# Fitting a nanobody to a Myxococcus TonB domain

How does a protein grip a surface crowded with charged and polar side chains? Water already serves such groups well, so a binder must replace the hydrogen bonds it displaces while finding places to pack. That is the problem posed by this site, formed mostly of helices and a strand, on a TonB C-terminal domain-containing protein from Myxococcus.

Target: MPRTAALLLLLSTLACHHSPDHSRPPRGQDRLTRLLEGPLDADSIRAVIQENREEIRQCYWWVWGTRPLRYGKTTIRFVIAADGYVSEAKVEKTTLYESEMEDCIVGQVRTWRFPKPSTKLGKVVVSYPFIFKQPS

Starting nanobody: QVQLVQSGGGLVQAGGSLRLSCAASVRNIRLFGMGWYRQAPGKQRELVADIRLFGGTNYADSGKGRFTISRDNAKNTVYLQMNRLKPEDTAVYYCHAIAGSYPGDDAWGQGTQVTVSS

Predicted structure:
Amino acid sequence: MPRTAALLLLLSTLACHHSPDHSRPPRGQDRLTRLLEGPLDADSIRAVIQENREEIRQCYWWVWGTRPLRYGKTTIRFVIAADGYVSEAKVEKTTLYESEMEDCIVGQVRTWRFPKPSTKLGKVVVSYPFIFKQPS
Amino acid sequence: QVQLVQSGGGLVQAGGSLRLSCAASVRNIRLFGMGWYRQAPGKQRELVADIRLFGGTNYADSGKGRFTISRDNAKNTVYLQMNRLKPEDTAVYYCHAIAGSYPGDDAWGQGTQVTVSS
């Protein structure tokens, strides 16, 4: 079943095999830590989402790994609270209509951390489309 | 509706160890962010540790280096291993699962008393 090739797969840095320096954490962890220390803006929101993209990809594969693949878009609306955690997350729009995958995505987003909004701004609402397309 | 059933608490002397267990009534525990909270008398409930779908963990400073959260996916069970216990670790410990869109939709275990005597 060639279903693993149907998802847009970005090369994982975790697949690199060499004798790593165990005193240094993986680059993905360093990048997320630095993002969380910076300001909350559109670029940092997109960067945090991209650093967590593997969790979204795994939601797709755990549902679709044994079924005919579907492509489309699931838009998640979520709220970044004053402490940088996600206080609300739900499906805003979807073309897939697959509740198991979409519940997985919502659950993952609920665990994410973002740079804290300024104390004057309070919470920040985000609407973000997760797109699942066949590789060209 | 997710149900969480806890076990493994009790009385232990300072310096001792306990392992808390939390079994979830779900088909696949990996689809849930899971964690442990605790509440001492007269205090607010506080996070102790959590574990994400892909094994990422987070620990509160009070237990960092002494506590380990883990998950057995085949048994749909999350554990909290607590080593080098101190009297200030005395509290009711609650298992937590992220469910639904809002914090009010989350699931909580019934609570397990941990008492650490000096």

All structures and outcomes here are computed, with no experiment behind them. Each variant is made from the template, the best design so far. Numbering runs sequentially along each chain, without an antibody scheme, and residues belong to the binder unless marked as the target's.

## 1. Asn28→Asp + Ile98→Ser

Q: Asn28 in CDR1 grazes target Trp62, and Ile98 in CDR3 rests against target Arg110 and Thr111. With these edits, would the nanobody be a poorer binder?

A: Yes, a far poorer one by prediction. No reliable pose emerges, so contacts cannot tell us which edit is responsible.

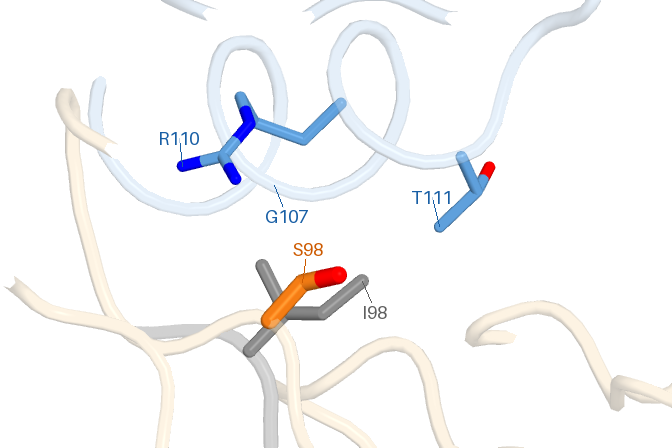
Ile98→Ser beside target Gly107, Arg110 and Thr111, with the old side chain gray, the new orange and the target blue. The close-ups each come from a single predicted structure, whose polar contacts are dashed; the text follows the consensus of the predictions, so the two can differ.

## 2. Arg52→Lys + Leu53→Gln

Q: In CDR2, Arg52 hydrogen-bonds to target Thr111, and Leu53 lies against target Gln108. Do these edits reduce affinity?

A: No, predicted affinity increases, and this becomes the template. Lys52 hydrogen-bonds to target Asn52 and forms a salt bridge with target Glu55, while Gln53 adds a hydrogen bond to target Gln108. Both plausibly suit these polar helices better.

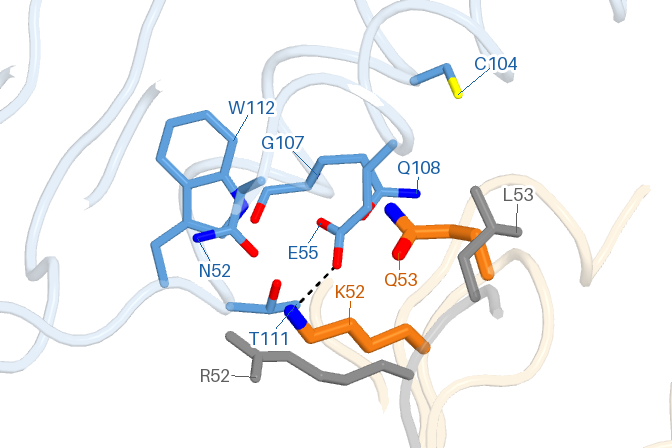
Arg52→Lys + Leu53→Gln among target Asn52, Glu55, Gln108 and Thr111.

## 3. Asn28→Ile + Gly56→Lys

Q: Asn28 skims target Trp62, while Gly56 in CDR2 has no lasting partner. Would this variant bind better or worse?

A: Far better, as modelled, and both edits carry forward. Ile28 makes no stable contact, but Lys56 hydrogen-bonds to the backbone of target Glu51 and lies along target Glu55. Phe32 gains packing against target Asp103 and Gly107, although Lys52 loses its salt bridge. A lysine probably suits this acidic stretch, but neither edit is tested alone.

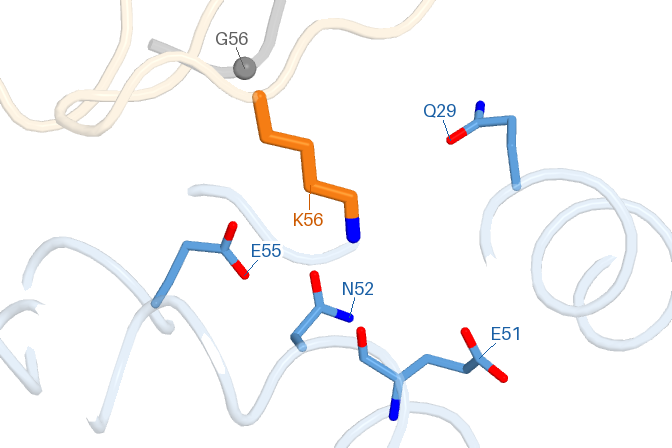
Gly56→Lys near target Glu51, Asn52 and Glu55.

## 4. Ile98→Leu + Gly100→Tyr

Q: Ile98 covers target Arg110 and Thr111, and the backbone of Gly100, also in CDR3, hydrogen-bonds to that arginine. Which way does affinity shift?

A: Sharply downward, by prediction. Leu98 loses target Thr111, Tyr100 trades the backbone bond for packing against target Val106, and Ser101 and Tyr102 release target Ala89 and Glu88. The reshaped loop seems to fit the strand poorly.

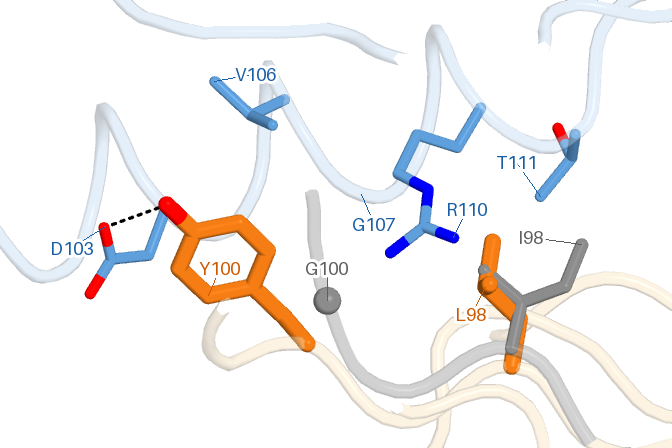
Ile98→Leu + Gly100→Tyr near target Val106, Arg110 and Thr111.

## 5. Ile98→Thr + Gly100→Tyr

Q: Ile98 and Gly100 both meet target Arg110. Should this pair of replacements be avoided?

A: Yes, predicted binding drops steeply. Thr98 preserves the isoleucine's contacts, but Tyr100 only brushes target Asp103, and the same strand contacts vanish. Suspicion falls on the shared tyrosine.

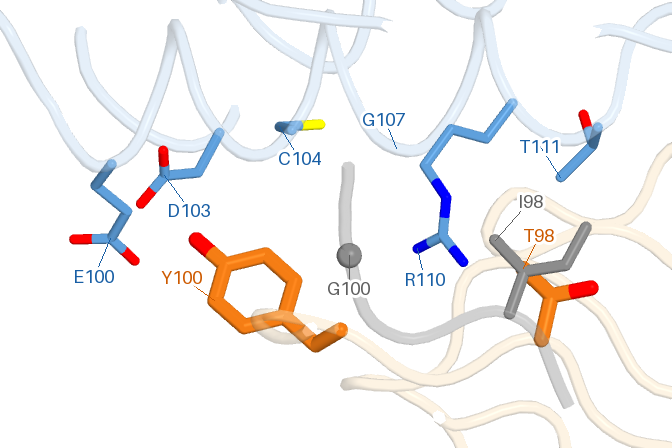
Ile98→Thr + Gly100→Tyr near target Asp103, Arg110 and Thr111.

## 6. Arg30→Gln + Gly100→Tyr

Q: Arg30 in CDR1 leans on target Trp62 and pairs with target Glu100, while Gly100 bonds to target Arg110. Can you tell whether these edits damage the interface?

A: Yes, modelled binding suffers badly. Gln30 disengages, and although Tyr100 keeps the backbone bond, the hold on target Glu88 and Ala89 goes again. Position 100 may need glycine's small size or flexibility.

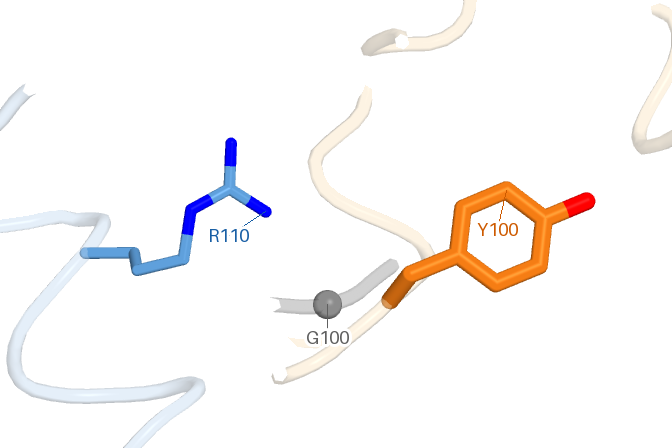
Gly100→Tyr beside target Arg110.

## 7. Ile98→Leu + Tyr102→Arg

Q: Ile98 touches target Arg110 and Thr111; Tyr102 in CDR3 rests on target Glu88 and bonds through its backbone to target Arg110. Suppose both change: is the binder poorer?

A: Yes, it is predicted to be poorer. Leu98 keeps its partners and Arg102 the backbone bond, but Gly100 and the Ser101 side chain lose hydrogen bonds, suggesting a shifted loop.

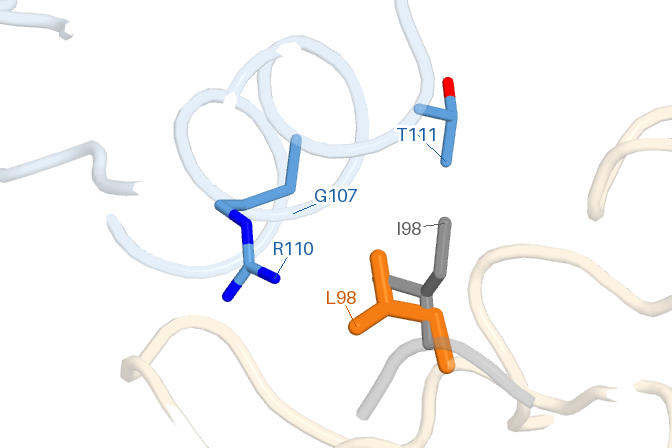
Ile98→Leu beside target Gly107, Arg110 and Thr111.

## 8. Arg30→Gln + Ile98→Leu

Q: Arg30 engages target Trp62 and Glu100, and Ile98 spans target Arg110 and Thr111. Do these edits lower affinity?

A: Yes, computed affinity falls greatly. Gln30 finds no steady partner, Leu98 misses target Thr111, and Lys52 loses its bond to target Asn52. Losses across all three loops may add up.

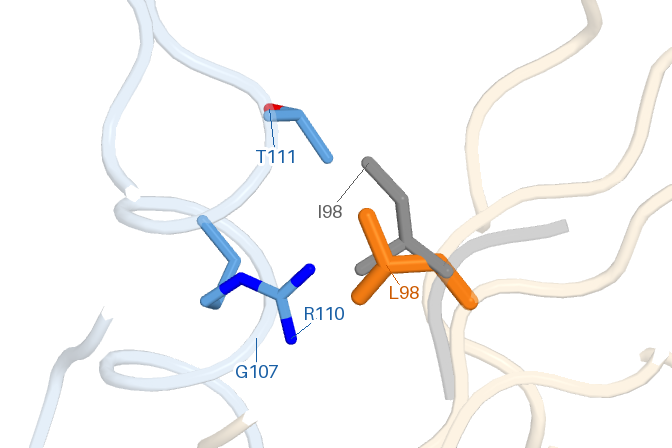
Ile98→Leu with target Gly107, Arg110 and Thr111.

## 9. Lys52→Arg + Pro103→Gly

Q: Lys52 contacts target Asn52 and Thr111, and Pro103 in CDR3 sits against target Ser87. Would this variant bind better or worse than the template?

A: Far worse, by prediction. Arg52 reproduces the lysine's contacts, but Gly103 leaves target Ser87, and Ser101 moves from the strand to target Asp103 and Val106. Proline's rigidity may help position the loop.

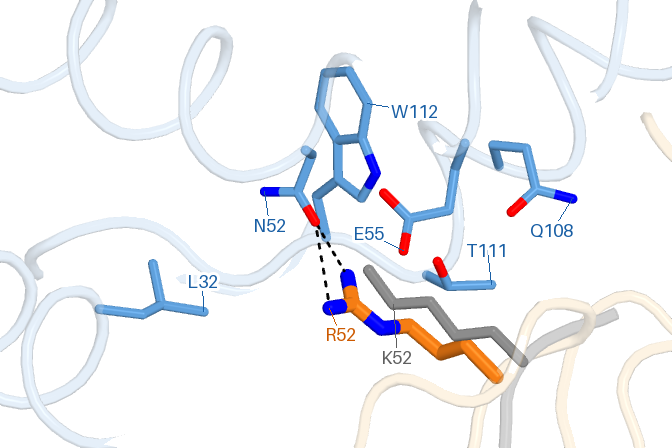
Lys52→Arg among target Asn52, Glu55 and Thr111.

## 10. Ile98→Leu + Asp106→Glu

Q: Ile98 lies over target Arg110 and Thr111, and Asp106 in CDR3 forms a salt bridge with that arginine. In which direction does affinity move?

A: Downward, with a large predicted drop. Glu106 keeps the bridge, yet Leu98 loses target Thr111, and CDR3 lets go of target Glu88 and Ala89. Conserving chemistry apparently does not conserve the fit.

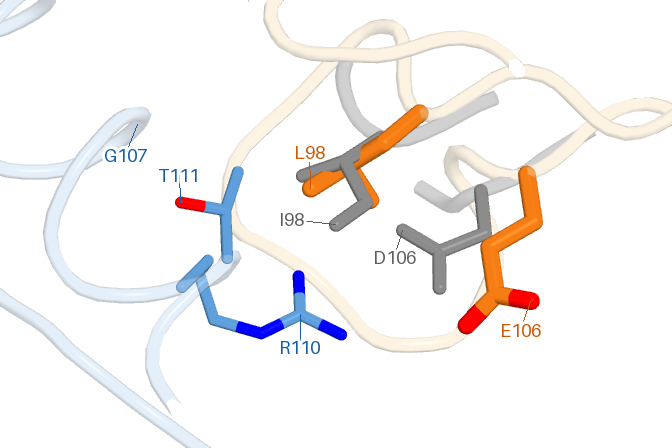
Ile98→Leu + Asp106→Glu beside target Arg110 and Thr111.

## 11. Phe32→Asn + Pro103→Thr

Q: Phe32 in CDR1 covers target Asp103, Cys104 and Gly107, while Pro103 meets target Ser87. Should these edits be avoided?

A: Yes, expected binding is much weaker. Asn32 reaches only target Gly107, Thr103 has no settled contact, and Gly100 and Ser101 lose their hydrogen bonds. A small amide probably cannot replace a broad ring lying against the helix, though losing proline may matter as much.

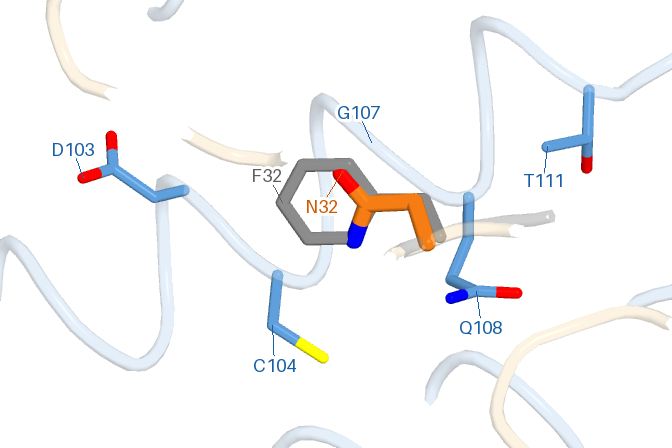
Phe32→Asn near target Asp103, Cys104 and Gly107.

## 12. Arg30→Leu + Tyr102→Lys

Q: Arg30 contacts target Trp62 and Glu100, and Tyr102 contacts target Glu88 and Arg110. Does replacing them damage the interface?

A: No, predicted binding holds about level, and the template stays. Leu30 merely grazes target Trp62, and Lys102 skims target Ser87 and Arg110. The original contacts therefore look dispensable, perhaps because Ser101 retains its backbone pairing with the strand.

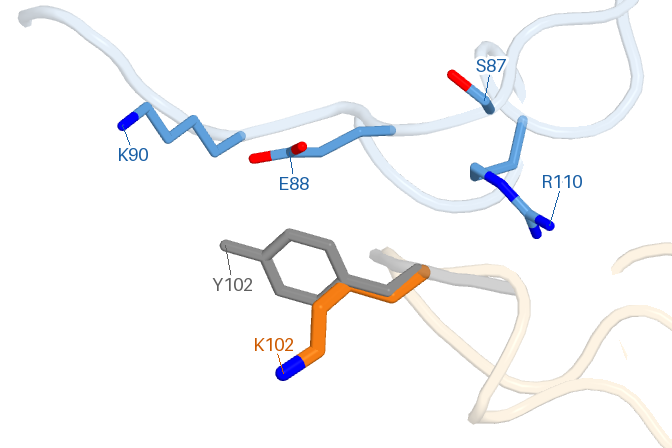
Tyr102→Lys near target Ser87, Glu88, Lys90 and Arg110.

## 13. Ile98→Gln + Ser101→His

Q: Ile98 rests on target Arg110 and Thr111, while Ser101 in CDR3 uses its backbone and hydroxyl to bond to the backbone of target Ala89. Would these edits make a poorer binder?

A: Yes, a poorer one as modelled. Gln98 keeps the packing and adds a bond to the backbone of target Gly107, but His101 leaves the strand for target Asp103, Val106 and Arg110. Histidine may be too bulky for serine's place.

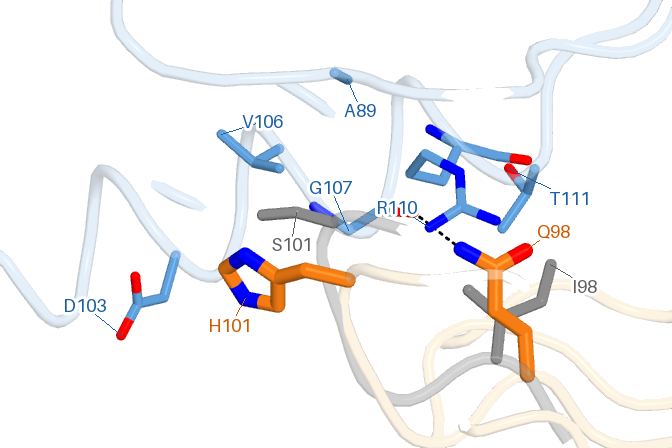
Ile98→Gln + Ser101→His among target Ala89, Val106, Gly107 and Arg110.

## 14. Phe32→Thr + Phe54→Asn

Q: Phe32 lies on target Asp103, Cys104 and Gly107; Phe54 in CDR2 nestles among target Glu55, Gln58, Cys59, Trp62, Cys104 and Gln108. Do these edits reduce affinity?

A: Yes, predicted affinity plunges, and the nanobody cannot be placed with confidence. Small polar groups presumably bury too little surface.

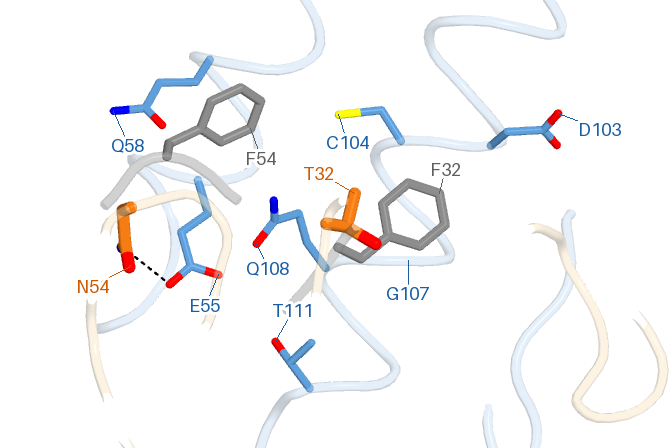
Phe32→Thr + Phe54→Asn near target Glu55, Gln58, Cys104 and Gly107.

## 15. Phe32→Leu + Phe54→Ile

Q: The same rings pack against the helices, both touching target Cys104. Would nonpolar replacements bind better or worse than the template?

A: Far worse by prediction, again without a dependable pose. Hydrophobicity alone seems insufficient, and at least one position probably needs a ring's size or flatness.

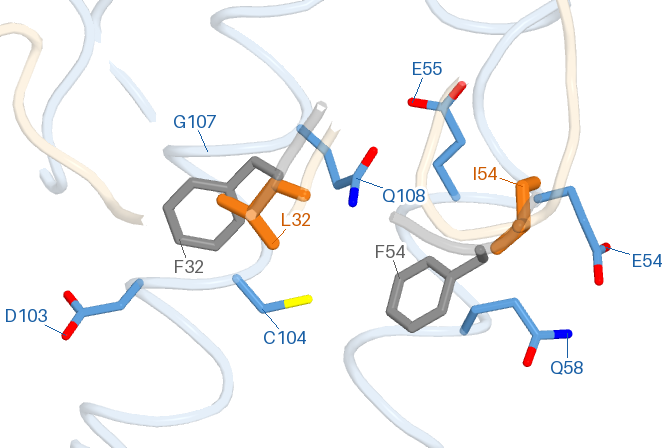
Phe32→Leu + Phe54→Ile near target Glu55, Gln58, Cys104 and Gln108.

## 16. Ile98→Thr + Ser101→Gly

Q: Ile98 touches target Arg110 and Thr111, and Ser101 bonds to target Ala89. Which way would you expect affinity to go?

A: Neither way; computed affinity is about unchanged, and the template stays. Thr98, branched like isoleucine, keeps the packing. Gly101 retains the backbone pairing and also bonds to target Arg110, suggesting that serine's hydroxyl is optional.

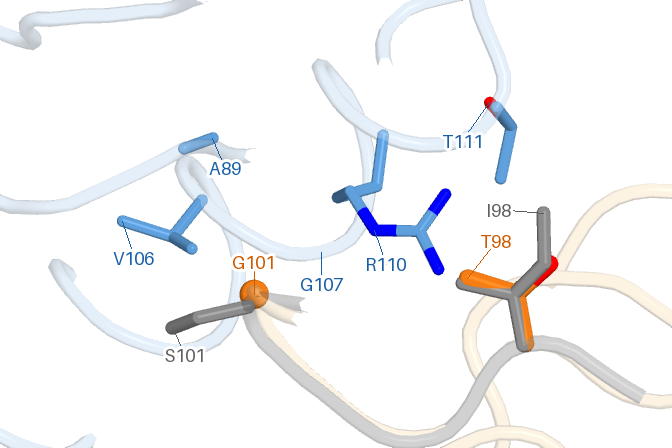
Ile98→Thr + Ser101→Gly beside target Ala89, Arg110 and Thr111.

## 17. Gly100→Ala + Pro103→Asp

Q: Gly100 bonds to target Arg110, and Pro103 rests against target Ser87. Should these edits be avoided?

A: Yes, predicted binding drops. Ala100 keeps the backbone bond, but the new Asp103 sits near the like charge of target Glu88, and Ser101 releases target Ala89. Repulsion, altered loop shape or both may be responsible.

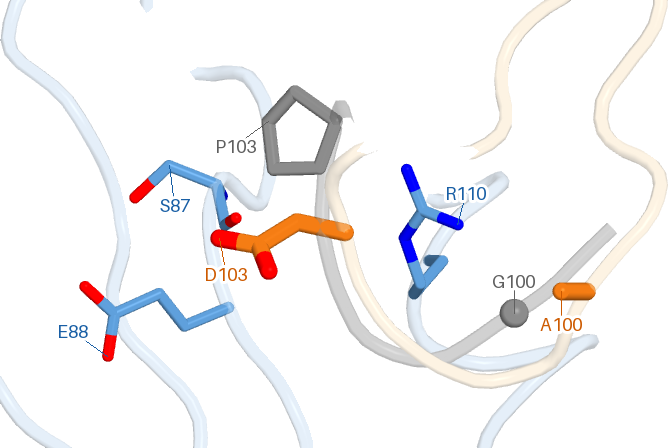
Gly100→Ala + Pro103→Asp near target Ser87, Glu88 and Arg110.

## What this target wants

The best design is variant 3, which carries Asn28→Ile + Arg52→Lys + Leu53→Gln + Gly56→Lys and is predicted to bind far better than the start.

Final nanobody: QVQLVQSGGGLVQAGGSLRLSCAASVRIIRLFGMGWYRQAPGKQRELVADIKQFGKTNYADSGKGRFTISRDNAKNTVYLQMNRLKPEDTAVYYCHAIAGSYPGDDAWGQGTQVTVSS

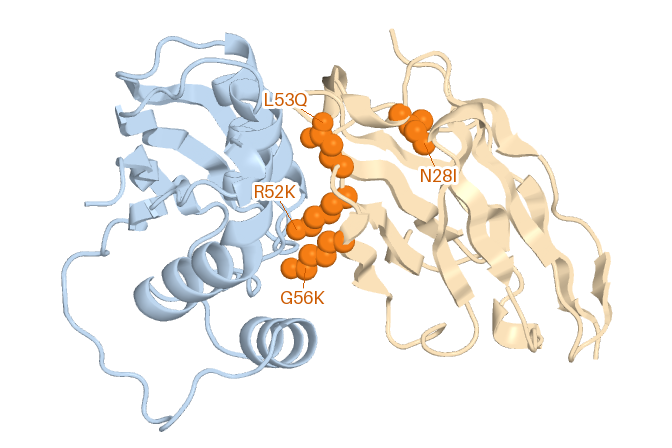
The final complex, with the target pale blue, the binder pale orange and side chains changed from the start as orange spheres.

The predictions favor aromatic rings at binder positions 32 and 54 against the helices, bordered by Lys52, Gln53 and Lys56 as hydrogen-bonding partners. Asn58, never edited, bonds to target Gln29 and Arg113.

In CDR3 they favor a loop that holds target Arg110 while pairing with the backbone of target Ala89: isoleucine or perhaps threonine at 98, glycine at 100, a small residue at 101, proline at 103 and aspartate at 106. Positions 30 and 102 appear more forgiving.

They disfavor removing both phenylalanines, bulk at 100 or 101, leucine at 98 and replacing Pro103. Because every edit comes paired with another, these preferences for individual positions remain inferences.